# Editing an antibody Fv against a thioredoxin fold protein

The starting design is an antibody Fv that sits across a short helix and neighbouring loops of a thioredoxin fold domain-containing protein from Ilumatobacteraceae. All structures and outcomes here are model predictions rather than experimental results.

Target: MNINTETREKRNLFARTRADAATTSPTVEPVIELDDDSFPTAITGCITIVDFWAPWCGPCKTLHPMFDKLADKHGTHPKLQFARVNVDTSPSAAEAFNIQSIPTLVVLNQSGQELDREVGLPGKRRLQRLARNARHTLSKGERQ

Starting design: VH: EVQLQESGTELVKPGASVKISCKASGYTSTRATMHWVKQRPEQGLEWIGYIYLGTGLTKYNEKFKVKATLTADQSSSTAYMQLNSLTSEDSAVYFCKRRDLSEENTEYWGQGTTLTVSS VL: DIELTQSPSSLSASLGGKVTITCKASQDVFSGLGWYQHKPGKGPRLLIHYTSELEPGIPSRFRGSGSGRDYSFSISNLEGGDIATYYCLQIMFSYTFGGGTKLEIK

A model of the two together, with the target as the first chain:
Amino acid sequence: MNINTETREKRNLFARTRADAATTSPTVEPVIELDDDSFPTAITGCITIVDFWAPWCGPCKTLHPMFDKLADKHGTHPKLQFARVNVDTSPSAAEAFNIQSIPTLVVLNQSGQELDREVGLPGKRRLQRLARNARHTLSKGERQ
Amino acid sequence: EVQLQESGTELVKPGASVKISCKASGYTSTRATMHWVKQRPEQGLEWIGYIYLGTGLTKYNEKFKVKATLTADQSSSTAYMQLNSLTSEDSAVYFCKRRDLSEENTEYWGQGTTLTVSS
Amino acid sequence: DIELTQSPSSLSASLGGKVTITCKASQDVFSGLGWYQHKPGKGPRLLIHYTSELEPGIPSRFRGSGSGRDYSFSISNLEGGDIATYYCLQIMFSYTFGGGTKLEIK
Repeated sequence: MNINTETREKRNLFARTRADAATTSPTVEPVIELDDDSFPTAITGCITIVDFWAPWCGPCKTLHPMFDKLADKHGTHPKLQFARVNVDTSPSAAEAFNIQSIPTLVVLNQSGQELDREVGLPGKRRLQRLARNARHTLSKGERQ
Repeated sequence: EVQLQESGTELVKPGASVKISCKASGYTSTRATMHWVKQRPEQGLEWIGYIYLGTGLTKYNEKFKVKATLTADQSSSTAYMQLNSLTSEDSAVYFCKRRDLSEENTEYWGQGTTLTVSS
Repeated sequence: DIELTQSPSSLSASLGGKVTITCKASQDVFSGLGWYQHKPGKGPRLLIHYTSELEPGIPSRFRGSGSGRDYSFSISNLEGGDIATYYCLQIMFSYTFGGGTKLEIK
């Protein structure tokens, strides 16, 4: 576990429906479901790790519980969020990020620019690294 | 290699409807959006909408939401756009565009269909 | 709806020169902006996807850049074949074309 970023954390509370998932409420979803209408607004102001998937994709279904666990572990950070986009219902988002195969994970900075991506089913270590790197980027941005 | 062939030039009267087609030849998959774009010389290019071939999901530019209806027939590899209640403002060149979501060289355009609405 | 303000609306330049076209969005479009070339009698041609990604077969003398609301497109070493109208297109909030830039080369 990387603990160093937690002690220096400067929280920016978002008044968003997705931010409500990080409250003490037991009913919240750790991964936000996005579509072409909600995607552009949702990715502003947070680093977002996005799981691009489809219902027909076997490896995507394998990834879902791993991604959910990652979101549970890191989802309390006010500027880090986890999202899922179904490419069959959100073809515009798939086009914007040139999603040519699924699953694909894309890490977006607070301005929506791509920081990293993983094509195909990642291992647990790679997933954890994506989240750790995102938190590190947030710590650097807070010092600047 | 995918090629898109649009239906030919149309001359129609005000108040009528027209249905423009865009037929794909070559390899075609359902993981693609079929878009329609309006071109008038003084107005440039305007996006009308798309249909996603995988599910039939449509999305429209609000300006065209009542004017246009997008459909597709996968068995014939053909997308359609119906334009209703035609006026002279609908006289334009209409392009279809295919955006494949999977491969390089993923965007293909039709040759354009010229629609003239005249009384 | 997103508006794209494309500048200039027309320009003239010399063979071998360089031109720059800008596109300003009414709100952040998160790099979801591409550049098209349109010549009379042909369908538009995608040159650049996602701000700076050259499409296959497009020479590197075409370049794109920008972020947020502000995007630029340039053509270096201008050739006669570059005579066209150029459009930006944003794809994050539905789809919106810029007003176009007519390039002439003298």

The prefixes H: and L: mark the binder's heavy and light chains, numbered sequentially along each, and unprefixed residues belong to the target. The heavy chain covers W56, D88 and the start of the helix at P91. The light chain meets the helix's far end, A96 and F97, along with nearby F39 and P40. Both chains reach E95.

## Trial 1: Y to W at position H:50, L to D at position H:101

If you make these two edits, predicted binding goes down sharply. In the starting design, H:Y50 in CDR-H2 hydrogen-bonds to D36 and S92 and rests on P91, while H:L101 in CDR-H3 lies against P91 and E95. The variant has no reliable pose. Tryptophan may crowd the site, or aspartate may repel E95.

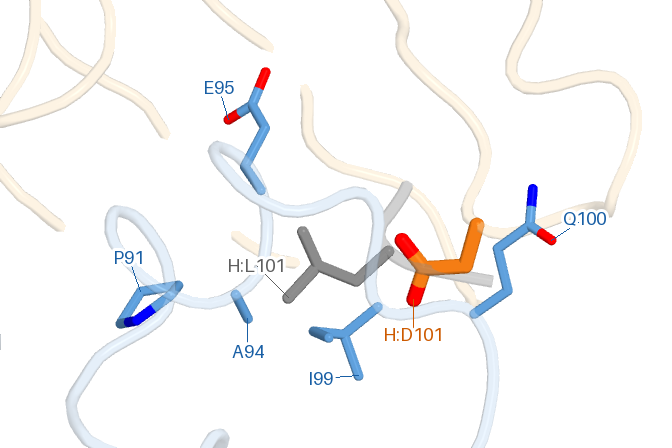
L to D at position H:101 near target P91 and E95, with the old side chain gray, the new one orange and target residues blue. Here and below, any dashes link polar atoms that lie close in one sampled model; only those that persist from model to model count as bonds in the text.

## Trial 2: M to S at position L:92, S to G at position L:94

For binding to the target, this CDR-L3 pair is predicted to be detrimental. L:M92 lies against F39 and F97, whereas the shorter serine only grazes P40 and A96. Position L:94 makes no steady contact in either form. Lost nonpolar contact or a looser, glycine-bearing loop could be responsible.

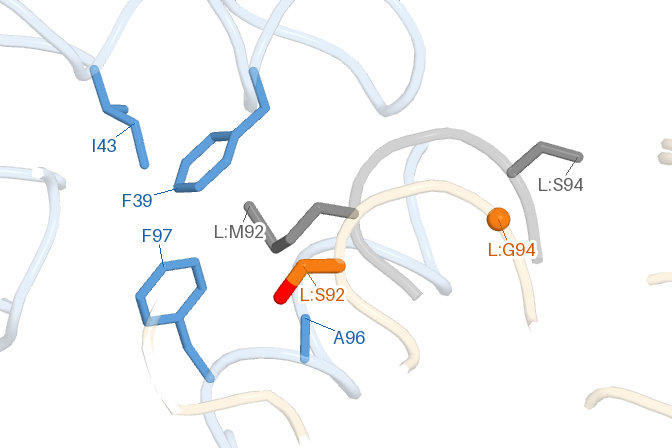
The edits at L:92 and L:94, with target F39, A96 and F97.

## Trial 3: S to T at position L:31

In the L:T31 variant, the modelled bond with the target is stronger than in the running best, and the edit is carried forward. The CDR-L1 serine just brushes Q113, and threonine has no steady partner here, so the contacts do not explain the gain.

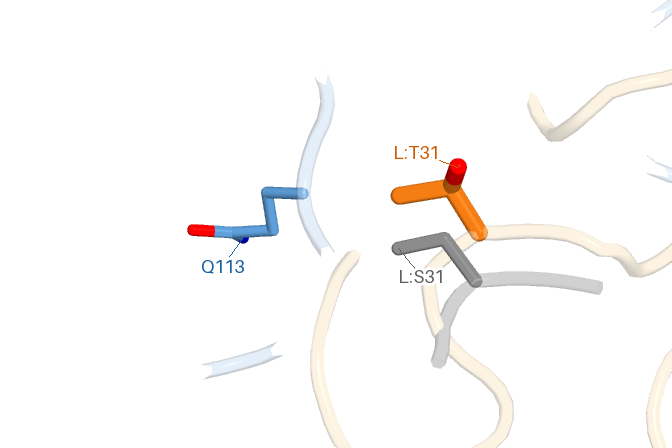
S to T at position L:31, with target Q113.

## Trial 4: G to R at position H:54, M to S at position L:92

The computed outcome of these edits is a much more stable complex, and both are carried forward. H:G54 in CDR-H2 makes no steady contact, but arginine reaches W56 and forms a salt bridge with D88. L:S92 gives up methionine's contact with F97 and only skims A96. Meanwhile, E95 exchanges a salt bridge with H:R99 for hydrogen bonds from H:T33 and H:H35.

Because L:S92 also appears in the weaker variant of trial 2, arginine is the likelier source of the gain, although it is not tested alone.

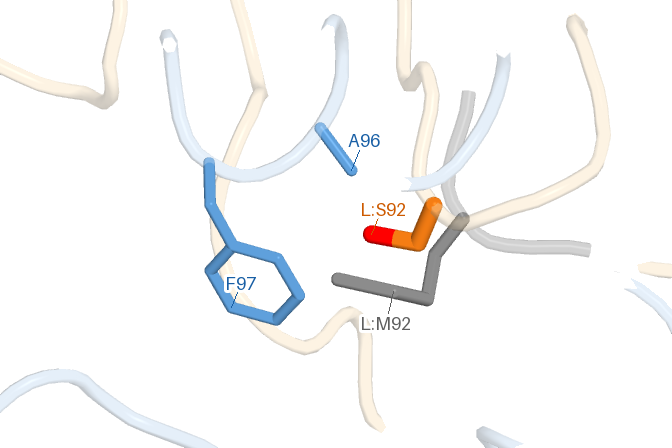
M to S at position L:92, with target A96 and F97.

## Trial 5: Y to N at position H:52

If you make this CDR-H2 edit, predicted binding falls steeply. H:Y52 hydrogen-bonds to D88 and lays its ring against D88 and P91. Asparagine manages only a hydrogen bond to the D88 backbone, and E95 loses its bonds from H:T33 and H:H35. A small polar group apparently cannot replace the ring.

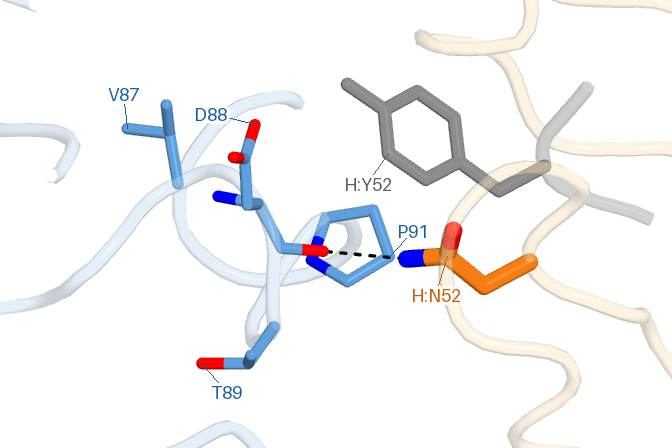
Y to N at position H:52, with target D88 and P91.

## Trial 6: Y to G at position H:50, I to P at position L:91

For predicted binding, this pair is severely detrimental. Glycine removes the ring that touches P91 and the hydroxyl that bonds to S92. Proline replaces L:I91, which meets E95 and A96, and may distort CDR-L3. No dependable pose emerges, and either edit could be the cause.

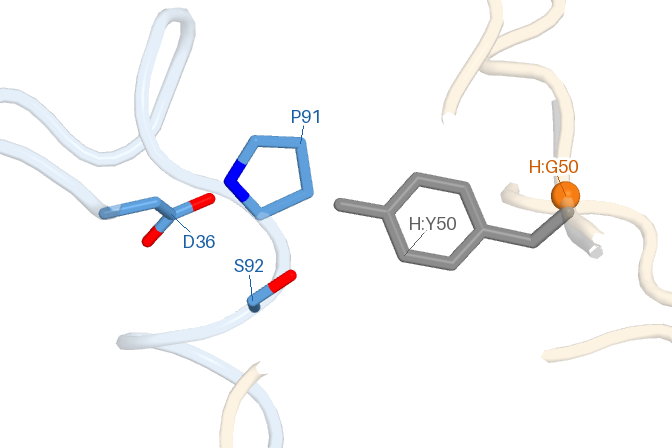
Y to G at position H:50, with the variant laid onto the earlier pose beside target D36, P91 and S92.

## Trial 7: E to R at position H:104, F to Y at position L:30

In this variant, the modelled bond with the target is far weaker than in the running best. H:R104 in CDR-H3 touches Q100, where glutamate has no steady partner. In CDR-L1, L:F30 contacts I43 and G112, but tyrosine retains only G112. Its hydroxyl may suit the nonpolar surface at I43 poorly, though the arginine could also be costly.

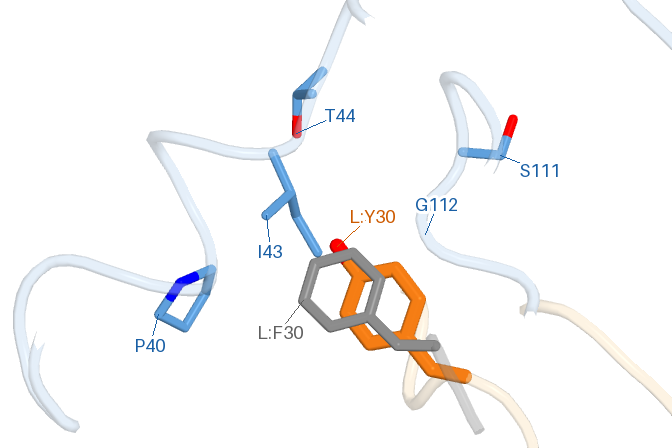
F to Y at position L:30, with target P40, I43 and G112.

## Trial 8: Y to S at position H:50, F to Y at position L:30

The predicted outcome of these edits is a greatly destabilized complex. Serine is too short to keep the contacts of H:Y50 with P91 and S92. L:Y30 touches S111 and G112 but again leaves I43. Both losses recur in much weaker variants, yet neither is isolated.

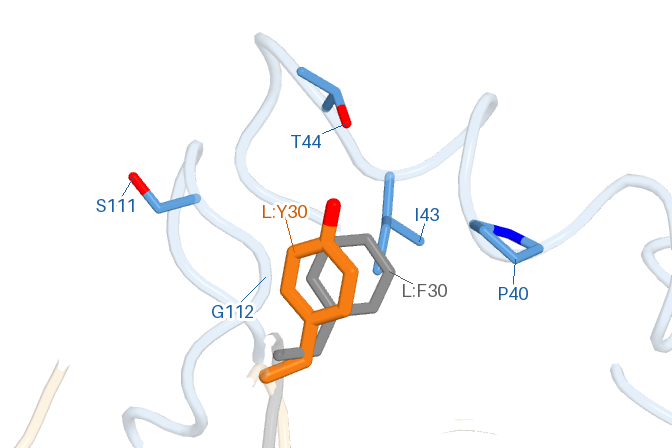
F to Y at position L:30, with target I43, S111 and G112.

## Trial 9: S to I at position L:92, F to I at position L:93

If you make these CDR-L3 edits, expected binding goes down. L:I92 gains contact with P40, where serine only skims A96. L:F93, however, spreads across D36, F39, P40, S92, A93, A96 and F97, and isoleucine keeps only P40. This hollow between helices probably needs a broad aromatic side chain.

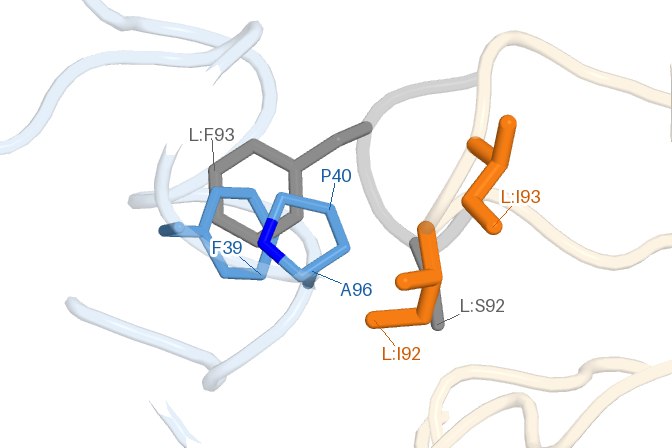
The edits at L:92 and L:93, with the old binder laid onto the new pose beside target F39, P40 and A96.

## Trial 10: T to F at position H:106, T to S at position L:31

For binding to the target, this pair is predicted to be roughly neutral, and the running best stands. Position H:106 in CDR-H3 makes no steady contact in either form, and serine loses the faint touch of L:T31 on Q113 and E114. Undoing trial 3 has no clear cost in this combination, so threonine's benefit may depend on context.

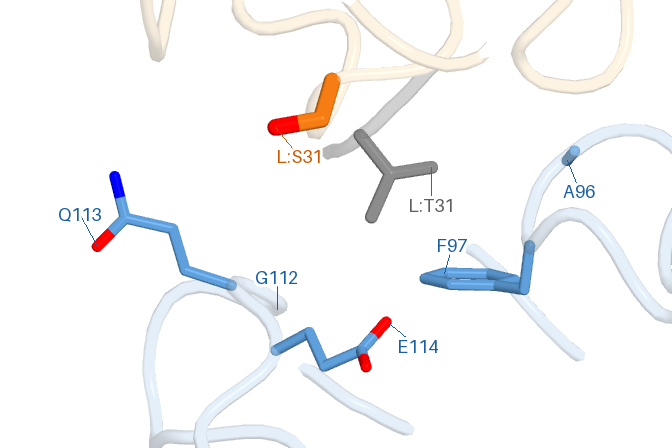
T to S at position L:31, with target Q113 and E114.

## Trial 11: T to M at position H:33, K to Y at position H:97

In this variant, the computed bond with the target is stronger than in the running best, and both edits are carried forward. In CDR-H1, methionine gives up the hydrogen bond from H:T33 to E95 but spans both P91 and E95. L:Y50 also gains a bond to the E95 backbone. Fuller coverage of the helix may help, although H:Y97, which like lysine makes no steady contact, could act indirectly.

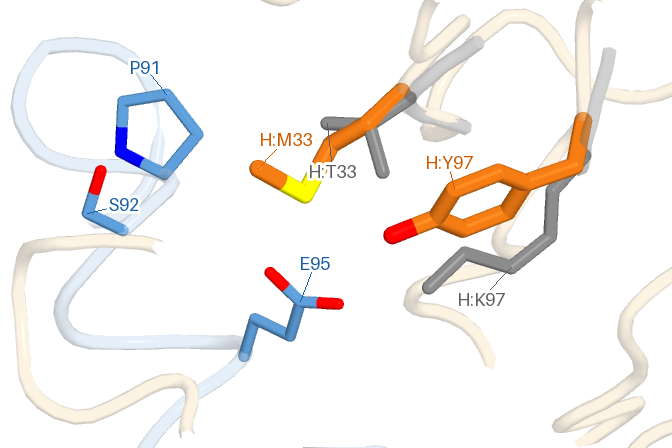
The edits at H:33 and H:97, with target P91, S92 and E95.

## Trial 12: Y to H at position L:50

The modelled outcome of this CDR-L2 edit is an essentially unchanged complex, and tyrosine stays. L:Y50 hydrogen-bonds to N98 and the E95 backbone. Histidine bonds to the A96 backbone instead and still rests against N98. Either polar ring seems able to engage the end of the helix.

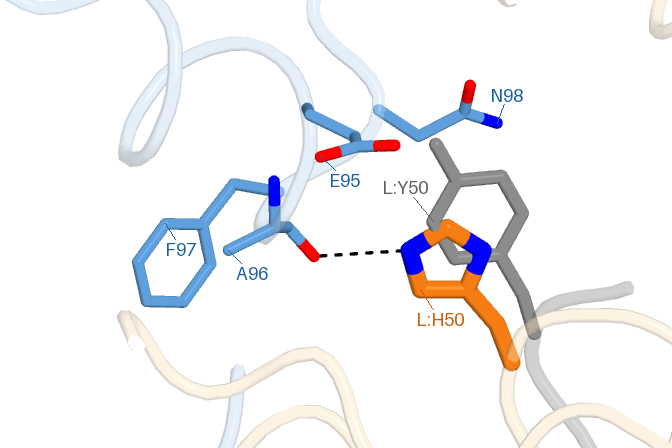
Y to H at position L:50, with target E95, A96 and N98.

## Trial 13: Y to I at position H:52

If you make this edit, predicted binding drops sharply. Isoleucine keeps tyrosine's contact with P91 but loses D88. Nearby, H:R54 leaves W56 and H:T55 leaves D88. Together with trial 5, this suggests that the position needs both a broad ring and a hydrogen-bonding group.

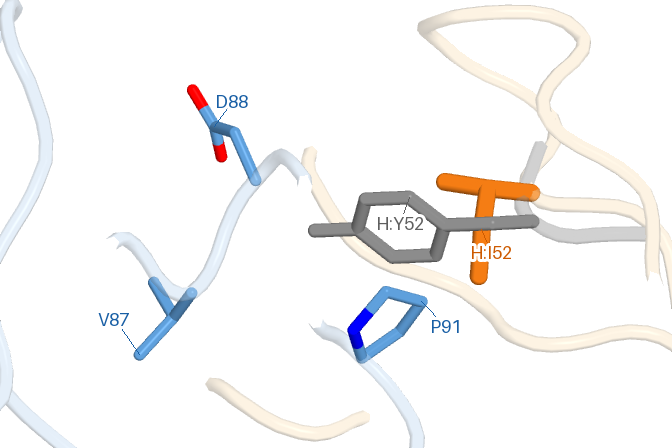
Y to I at position H:52, with target D88 and P91.

## Trial 14: E to S at position H:103, Y to D at position L:95

For predicted binding, this pair is strongly detrimental. H:E103 in CDR-H3 lies along Q100 and S101, pairing backbones with Q100, while L:Y95 in CDR-L3 hydrogen-bonds to E95. In the variant the pose shifts, leaving H:S103 against E33 and L:D95 near the like charge of D37. Repulsion between aspartate and E95 may drive the move, though the serine could contribute.

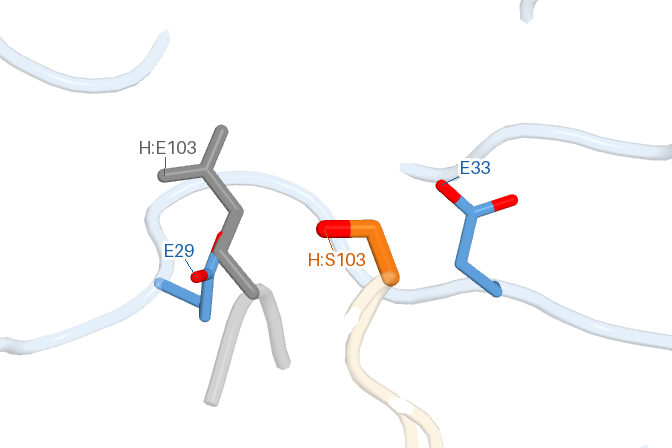
E to S at position H:103, with the old binder laid onto the new pose beside target E29 and E33.

## What the target wants from a binder

The best design overall comes from trial 11. It carries H:M33, H:R54, H:Y97, L:T31 and L:S92, and is predicted to bind far better than the start, with a confidently modelled interface.

Final design: VH: EVQLQESGTELVKPGASVKISCKASGYTSTRAMMHWVKQRPEQGLEWIGYIYLRTGLTKYNEKFKVKATLTADQSSSTAYMQLNSLTSEDSAVYFCYRRDLSEENTEYWGQGTTLTVSS VL: DIELTQSPSSLSASLGGKVTITCKASQDVFTGLGWYQHKPGKGPRLLIHYTSELEPGIPSRFRGSGSGRDYSFSISNLEGGDIATYYCLQISFSYTFGGGTKLEIK

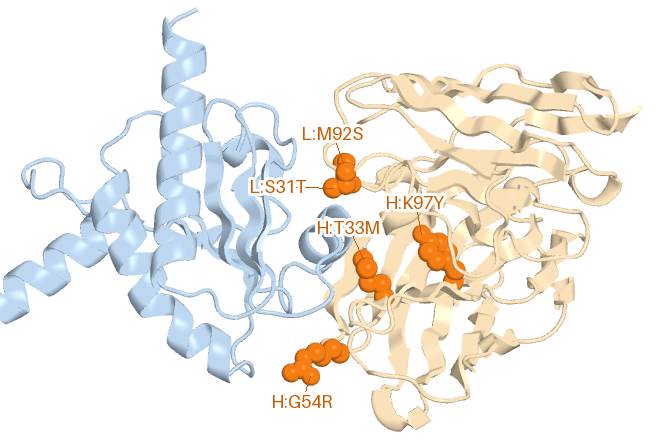
The whole final complex, with the target pale blue, the binder pale orange and side chains that differ from the start as orange spheres.

The predictions most clearly favor tyrosine at H:52, covering D88 and P91. Evidence from paired edits supports a long, positive side chain at H:54 for D88 and W56, and a flexible nonpolar one at H:33 across P91 and E95. It also favors keeping tyrosine at H:50 for S92 and at L:95 for E95, with phenylalanine at L:93 and L:30 for the nonpolar surface around P40, I43 and F97. Position L:50 accepts tyrosine or histidine, and L:92 can be small.

The predictions disfavor trading the central aromatic residues for smaller ones. With less certainty, they also argue against a hydroxyl at L:30, glycine or proline in CDR-L3, and new negative charges near E95.